Mutational analysis of a minibinder against a Bradyrhizobium thioredoxin family protein

The target was a thioredoxin family protein from an unclassified Bradyrhizobium.

Target sequence: MMQISRTPHSAYSRRDVLRGGSALLASWLDAPGAAARIRAAVTKIGPVRSIDEFVRARQQASLSHRVTVVDVGADWCEFCETLDRTIFPNPTVSRLMNSLALIKVDVTAMDDANRELLGYLSVDGPPTVFVMDIESGREMPATRSVGAFEAADLARRLQPFSSVSAP

Starting binder sequence: MSDEELRAVLARRGGYSPPISDVLVEALREHRMSPDEANRVFWEFVWDGGDPKDPEAARAAFREAAAA

Folding the sequences together gives this model.
Amino acid sequence: MMQISRTPHSAYSRRDVLRGGSALLASWLDAPGAAARIRAAVTKIGPVRSIDEFVRARQQASLSHRVTVVDVGADWCEFCETLDRTIFPNPTVSRLMNSLALIKVDVTAMDDANRELLGYLSVDGPPTVFVMDIESGREMPATRSVGAFEAADLARRLQPFSSVSAP
Amino acid sequence: MSDEELRAVLARRGGYSPPISDVLVEALREHRMSPDEANRVFWEFVWDGGDPKDPEAARAAFREAAAA
């Protein structure tokens, strides 16, 4: 039952992309190379809703990143929409996040699995954002935000962890 | 202070649905709670199994906290 999503539609979609994907992507953009497109996208993982899912998200992020932003949110949390739609897409924040992963934690259900995950992360509730070293699982000092904040506040907290300066 | 200004002060402490923001404003005005105290009472209610979207259950939790 849990393997159905990995078989028919994923294989078909990937096969279509592989046969014409590179040519289609090139014809749409016409100028920039594949490397430029990869750098334009933040590596977002999740949403995760339990400790087991969070541990797997860390493992996935570790394949390509050393540091991740952890974003704890919920659909009923009003600022969480602003964070996703305005703050993370802010050009300065987005640029700094190019060398980081983003693990989205979703506690909309606030069930037992969500509460256990919040306890594991030492988080009282959404919105909470911090930076984690993926290998150790340790929160990086002075990176935690709770409640509403501005894009400039987040950019300042991310700057020490970005390997890409604004050249 | 207007209700709108009080909602902005509360938003810097935590994330709430709009009906719950109204309940927190009521707690500030009717129970004379500080924004920090109201935020703490609300998250304790949620942590104890309260529904973070249920304004009537939250309002009851604030009445209990104010009576203690």
């Amino acid at each position: 039952m849990m393997q159905i999503s990995r078989t028919p539609h994923s294989a078909y979609s990937r096969r279509d992309v592989l046969r014409g994907g590179s040519a289609l992507l090139a014809s749409w953009l016409d100028a920039p190379g594949a490397a430029a497109r990869i750098r334009a996208a933040v590596t977002k993982i999740g949403p995760v809703r339990s400790i087991d899912e969070f541990v797997r998200a860390r493992q996935q992020a570790s394949l390509s990143h050393r540091v991740t932003v952890v974003d704890v949110g919920a659909d009923w949390c009003e600022f969480c929409e602003t964070l996703d739609r305005t703050i993370f897409p802010n050009p300065t924040v987005s640029r700094l996040m190019n060398s980081l992963a983003l693990i989205k934690v979703d506690v909309t259900a606030m069930d037992d699995a969500n509460r256990e995950l919040l306890g594991y992360l030492s988080v009282d509730g959404p919105p909470t954002v911090f930076v984690m070293d993926i290998e150790s699982g340790r929160e990086m000092p002075a990176t935690r935000s709770v409640g509403a904040f501005e894009a400039a506040d987040l950019a300042r907290r991310l700057q020490p962890f970005s390997s890409v300066s604004a050249p | 202070m207007s209700d709108e200004e009080l909602r902005a002060v509360l938003a810097r402490r935590g994330g709430y649905s709009p009906p719950i923001s109204d309940v927190l404003v009521e707690a500030l005005r009717e129970h004379r709670m500080s924004p920090d105290e109201a935020n703490r009472v609300f998250w304790e209610f949620v942590w104890d199994g309260g529904d973070p979207k249920d304004p009537e259950a939250a309002r009851a939790a604030f009445r209990e906290a104010a009576a203690a």

All structures and binding effects described here were predicted by computation, and none was measured experimentally.

The first step, G14S/G50S, scored far below the starting binder. These two loop glycines had lightly touched the target, G14 at P126, P127 and G147, and G50 at R115. The variant could not be placed reliably on the target. Glycine permits turns that other residues strain to make, so either loop may have depended on it.

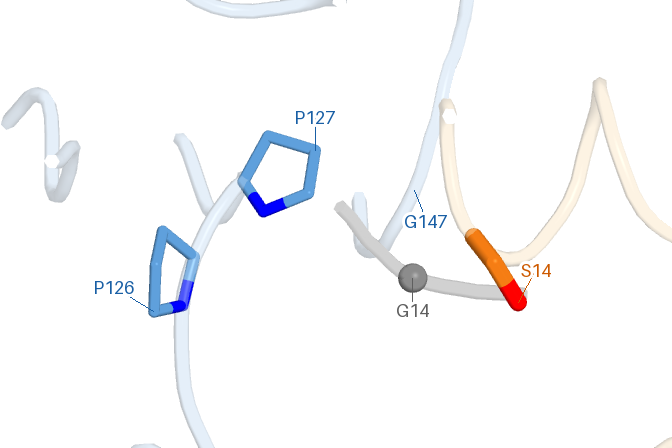
G14S near target P126, P127 and G147, with the old side chain in gray, the new in orange and target residues in blue. Dashes in these pictures mark polar contacts in a single prediction; a bond that most other predictions lack is treated as absent in the text.

With D48E/K53I, computed binding went down sharply. Binder D48, in helix 3, had no stable target contact, whereas the loop residue K53 lay against target W76. No dependable complex emerged, and the effects of the longer acid and the branched hydrophobe could not be separated.

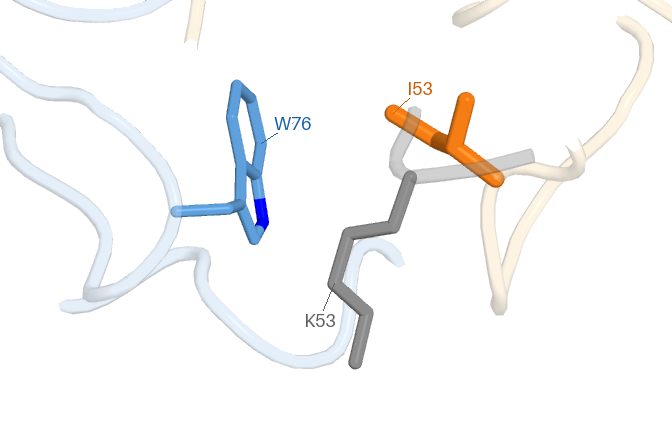
K53I beside target W76, with the variant overlaid on the incumbent's pose.

A11L/G15K/Y16K was predicted to be severely damaging. Binder A11, in helix 1, and the loop residues G15 and Y16 had formed backbone-to-backbone hydrogen bonds with target A148, P126 and E78, respectively. Such bonds require close approach, which larger side chains at 11 or 15 may have obstructed, although the variant's placement was too uncertain to show this.

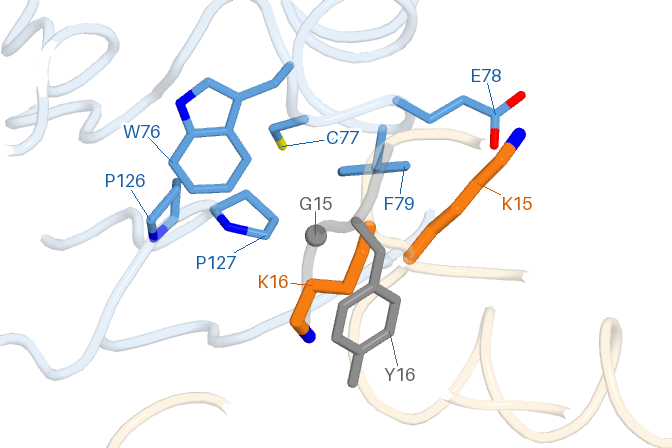
G15K/Y16K overlaid on the incumbent's pose, near target W76, C77, E78, F79, P126 and P127.

The next step, Y16L/V46L, scored far below the incumbent, still the starting design. Binder Y16 had bonded to the backbone of target E78, while V46, in helix 3, rested on target M110 and hydrogen-bonded through its backbone to target R115. Leucine preserved hydrophobicity but changed shape at both sites, perhaps explaining why no convincing binding mode remained.

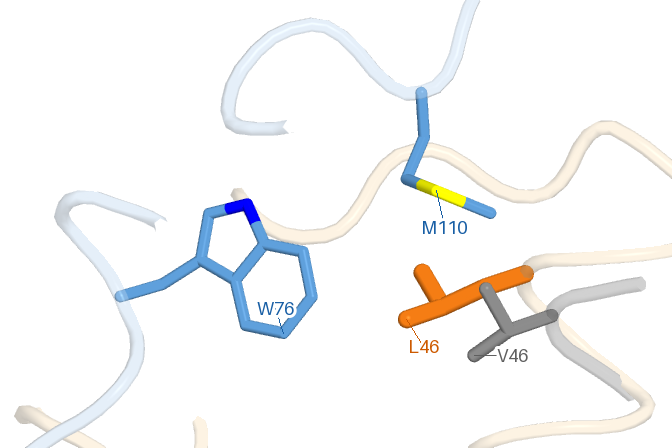
V46L with target W76 and M110.

S21K/W47R sent computed binding up substantially and became the incumbent. In binder helix 2, S21 had lacked a stable partner, but K21 formed a salt bridge with target E78. In helix 3, position 47 exchanged packing against target L118 for a salt bridge with target D124. The backbones of binder G49 and G50 also gained hydrogen bonds to target R115. Pairing cations with the two target acids plausibly helped, though neither mutation was tested alone.

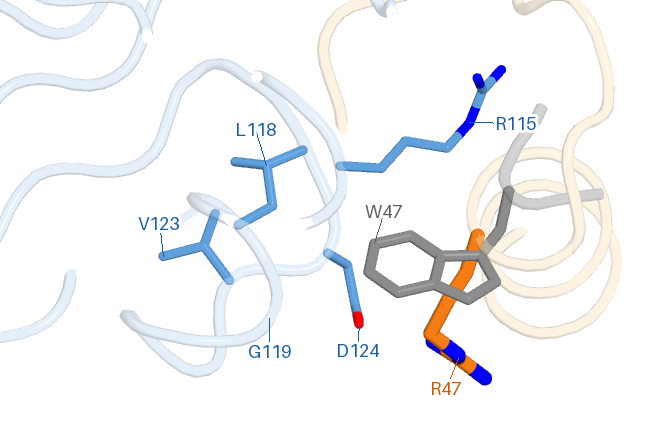
W47R among target R115, L118, G119, V123 and D124.

On this background, R13K/G15Y/Y16F was predicted to be highly damaging. Binder position 13, in helix 1, still grazed target V146 and G147. Y15 kept the backbone bond to target P126 and added packing against target C77 and E78. However, binder position 16 lost what had become only a faint contact, and S17 lost its backbone bond to target W76. The added packing may therefore have come at the cost of the loop's fit.

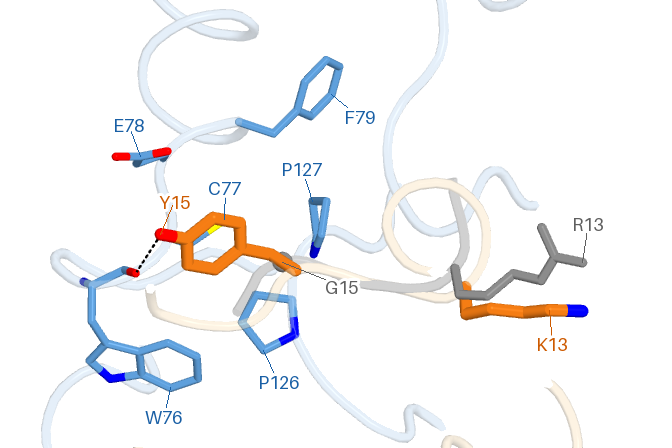
G15Y/R13K with target W76, C77, E78, F79, P126 and P127.

Computed binding fell steeply with R12T/G15R. Binder R12, in helix 1, had only skimmed target V146, G147 and A148, while G15 bonded to the backbone of target P126. The variant had no trustworthy placement. As in the earlier replacements of G15, a large side chain may have been hard to accommodate in the loop.

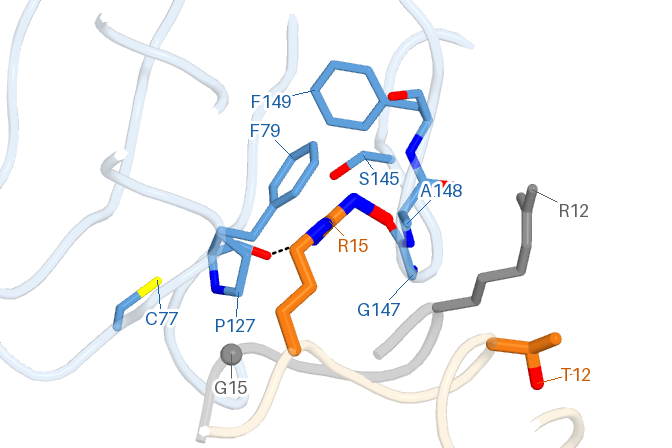
G15R/R12T with target C77, F79, P127, G147 and A148.

R13T/S17R/G50A scored far below the incumbent. Binder R13 had been marginal to the interface, but the loop residues S17 and G50 had made backbone hydrogen bonds to target W76 and R115, respectively. Distortion of either loop could account for the loss, but there was no reliable structure to distinguish them.

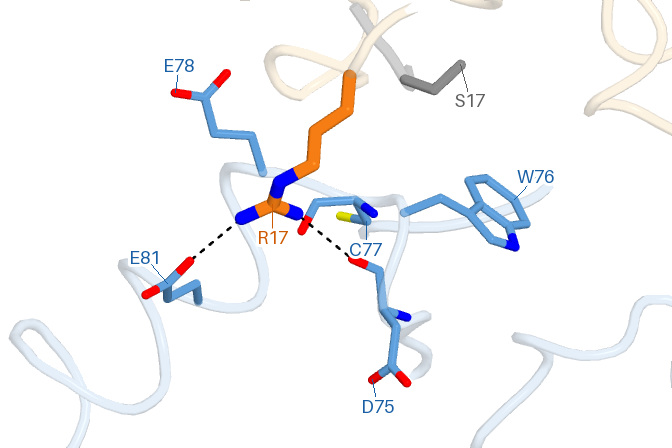
S17R near target D75, W76, C77, E78 and E81.

V9E/K53I was predicted to be advantageous and was carried forward. Binder position 9, in helix 1, made no stable target contact before or after. I53 lay against target W76 as the lysine had, and binder S17 gained packing on the same residue. Isoleucine may offer the indole a better nonpolar surface, but K53I had also been part of a large loss alongside D48E. Its partner mutation or the background therefore seemed to matter.

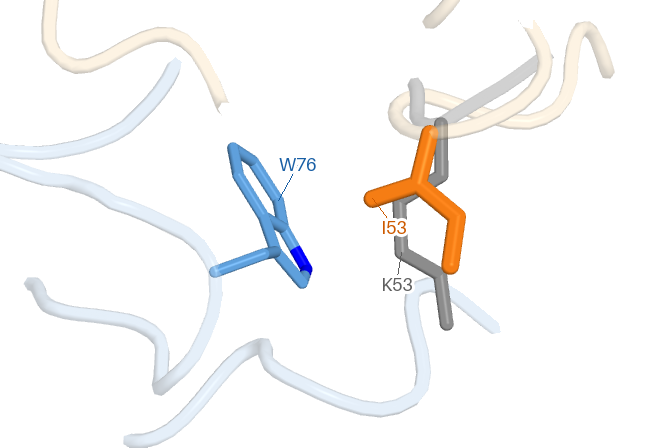
K53I against target W76.

After W43F/D51E, computed binding dropped markedly. Binder W43, in helix 3, had packed against target W76, D124, G125 and P126, whereas the loop residue D51 had no lasting contact. The complex was no longer predicted with confidence. Phenylalanine may have been too small to span this patch, although an effect of D51E on its loop could not be excluded.

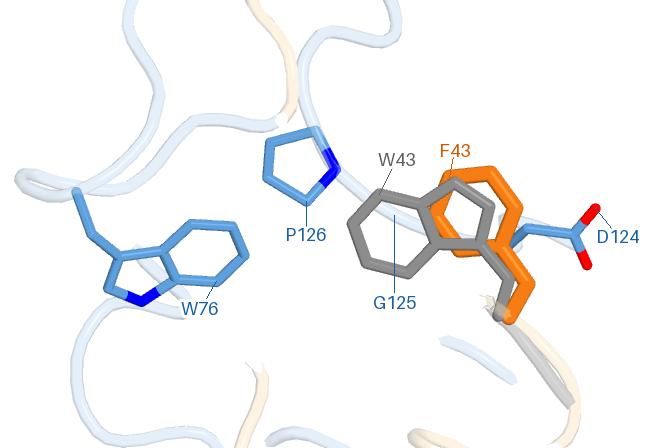
W43F superposed on the incumbent's pose, with target W76, D124, G125 and P126.

K21W/V46R/I53L was predicted to be strongly damaging. It removed the binder's cation opposite target E78, put a charge where valine had met target M110, and reshaped the side chain on target W76. Repulsion between binder R46 and target R115 was also possible, but the variant's uncertain placement left these explanations open.

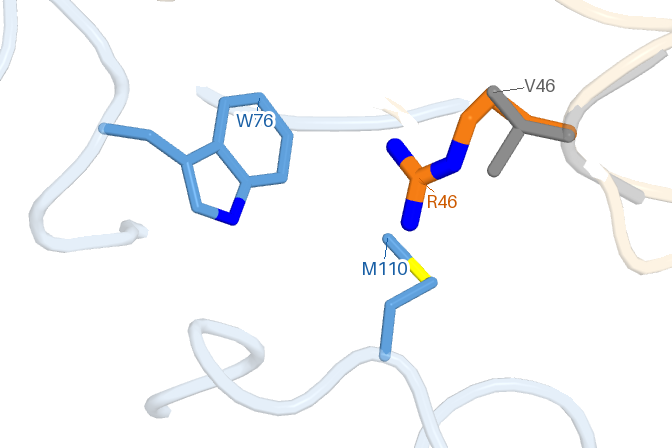
V46R superposed on the incumbent's pose, beside target W76 and M110.

The combination A11Y/R12H/V46F scored far below the incumbent. Binder Y11 packed against target F79 and A148 but lacked alanine's backbone bond, and position 12 remained peripheral. F46 retained valine's contacts and extended its packing to target R115 and L118. The binder shifted, however: S17 lost its backbone bond to target W76, and W43 lost its packing on target W76 and P126. The new rings appeared to gain local contacts by displacing more valuable ones.

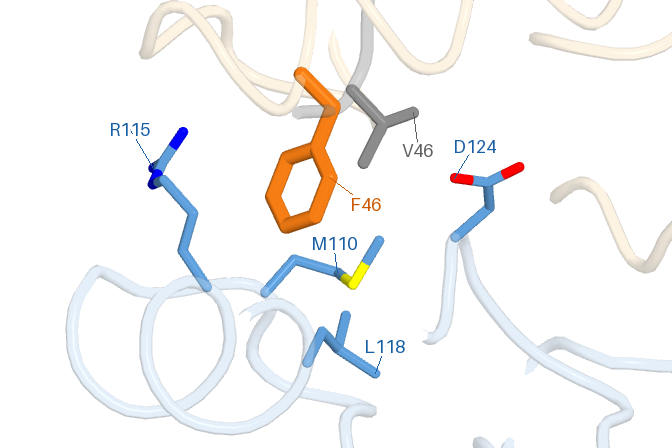
V46F among target M110, R115, L118 and D124.

Computed binding went up with S17Y/A60R/F62L, which became the incumbent. Binder Y17 packed against target W76 without the backbone bond that serine had made. Positions 60 and 62, in helix 4, had no stable target contacts in either form. Aromatic packing may have more than repaid the lost bond, but an indirect contribution from helix 4 was also possible.

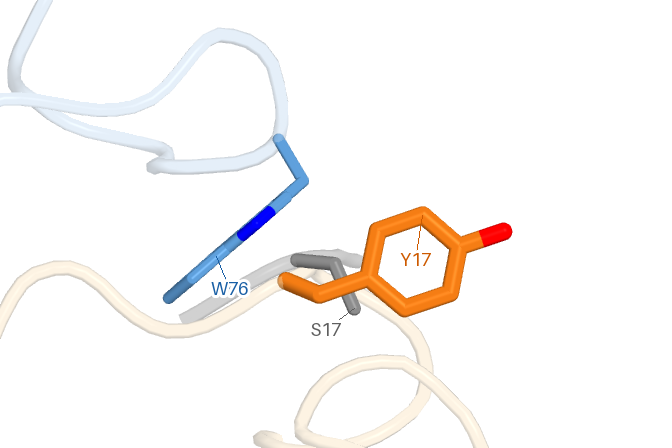
S17Y beside target W76.

Y17E/P18E scored below this incumbent. Binder E17 regained the backbone bond to target W76 and still packed against it. In helix 2, however, the light touch of P18 on that tryptophan gave way to a carboxylate near target E78, and binder Y16 lost its backbone bond to E78. Charge repulsion and removal of the aromatic ring were both plausible causes.

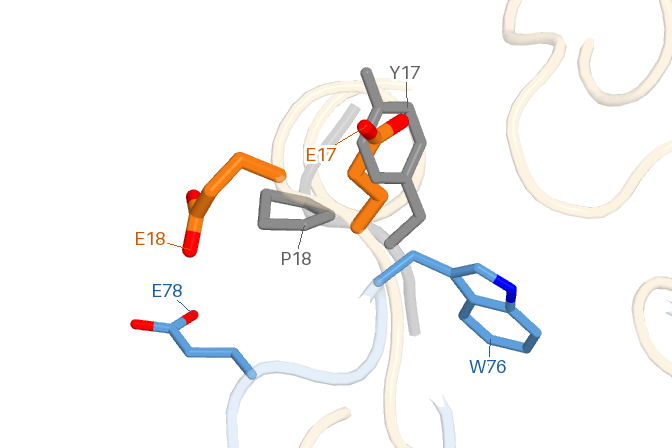
Y17E/P18E with target W76 and E78.

A11S/P18K brought computed binding down considerably. Binder S11 kept the backbone bond to target A148, K18 only brushed target E78, and G49 lost its bond to target R115. These modest changes did not explain so large a loss. Since variants with either charge at position 18 had declined, the rigidity of proline may have mattered.

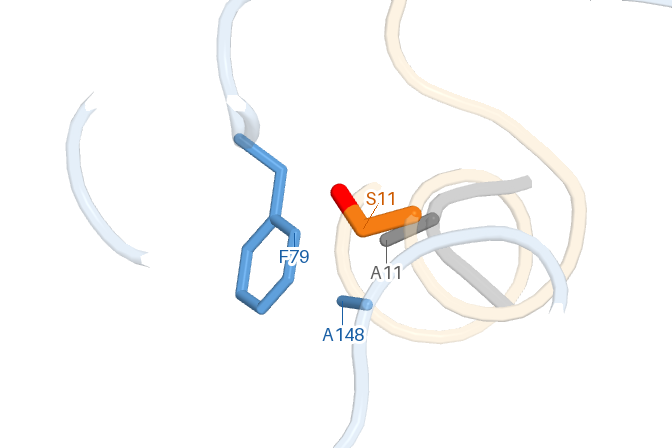
A11S near target F79 and A148.

G15V/K21R was predicted to be very damaging. Binder G15 had supplied the backbone bond to target P126, and K21 the salt bridge to target E78. No credible complex was obtained. Because arginine conserved the charge, the branched valine was the likelier cause, consistent with the other replacements of G15.

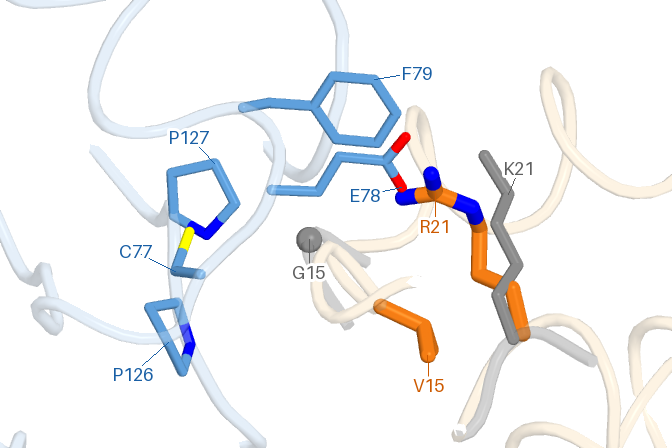
G15V/K21R overlaid on the incumbent's pose, with target C77, E78, F79, P126 and P127.

The pair W43K/R47I scored far below the incumbent. Binder W43 had still covered target W76, D124, G125 and P126, but R47 by now only grazed target R115 and no longer bridged to D124. Loss of the broad indole surface was thus the more probable explanation, although the variant could not be positioned with confidence.

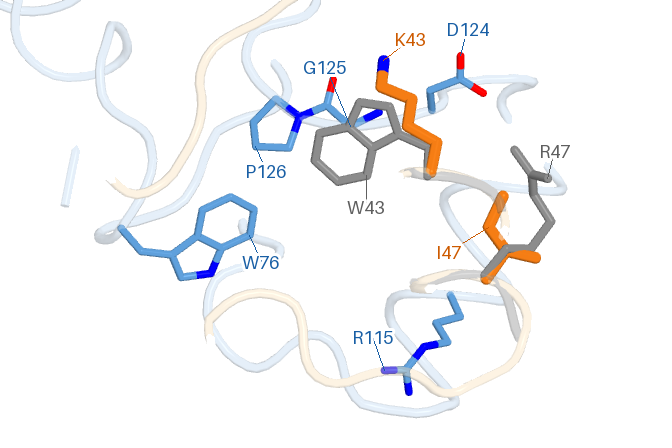
W43K/R47I overlaid on the incumbent's pose, with target W76, R115, D124, G125 and P126.

With R12Y/K21M, computed binding went down steeply. Binder R12 had made only glancing contact with target V146 and A148, while K21 paired with target E78. Methionine approximates lysine's length but cannot form that salt bridge, which may explain the absence of a well-defined complex. An effect of the tyrosine could not be ruled out.

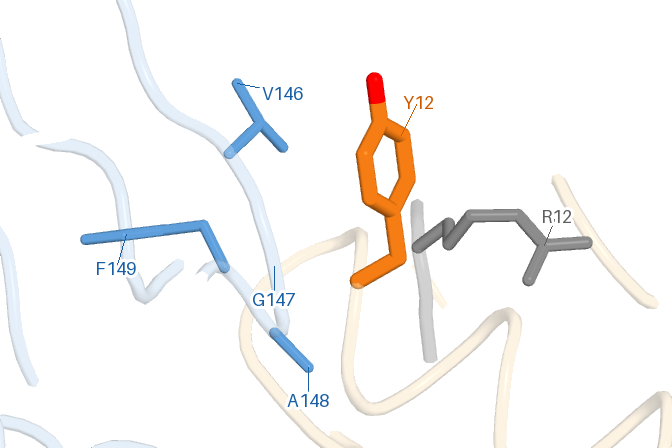
R12Y superposed on the incumbent's pose, near target V146, G147, A148 and F149.

The best design overall carried V9E/S17Y/K53I together with S21K/W47R and A60R/F62L. It scored far above the starting binder, and its interface was predicted with confidence.

Final binder sequence: MSDEELRAELARRGGYYPPIKDVLVEALREHRMSPDEANRVFWEFVRDGGDPIDPEAARRALREAAAA

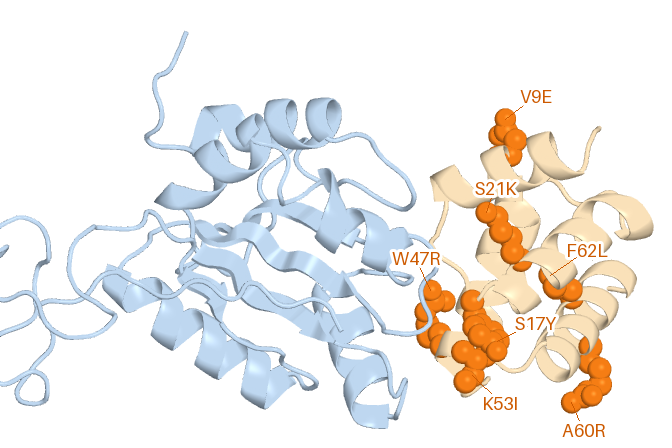
The final complex, with the target in pale blue, the binder in pale orange and side chains that differ from the start as orange spheres.

Taken together, the predictions favored aromatic and nonpolar side chains around target W76, supplied by binder Y17, W43, P52 and I53, with W43 also covering target D124 to P126. They favored a compact hydrophobe, binder V46, on target M110, and a lysine at binder position 21 opposite target E78. Backbone hydrogen bonds completed the interface, from binder A11, G15 and Y16 to target A148, P126 and E78, respectively, and from binder V46, G49 and G50 to target R115.

Because mutations were always combined, preferences at single positions remained inferences. Within that limit, the predictions argued for keeping the binder's loop glycines, especially G15, and its P18. They disfavored extra bulk at 11 and 46, replacement of W43 or K21, and an acid near target E78.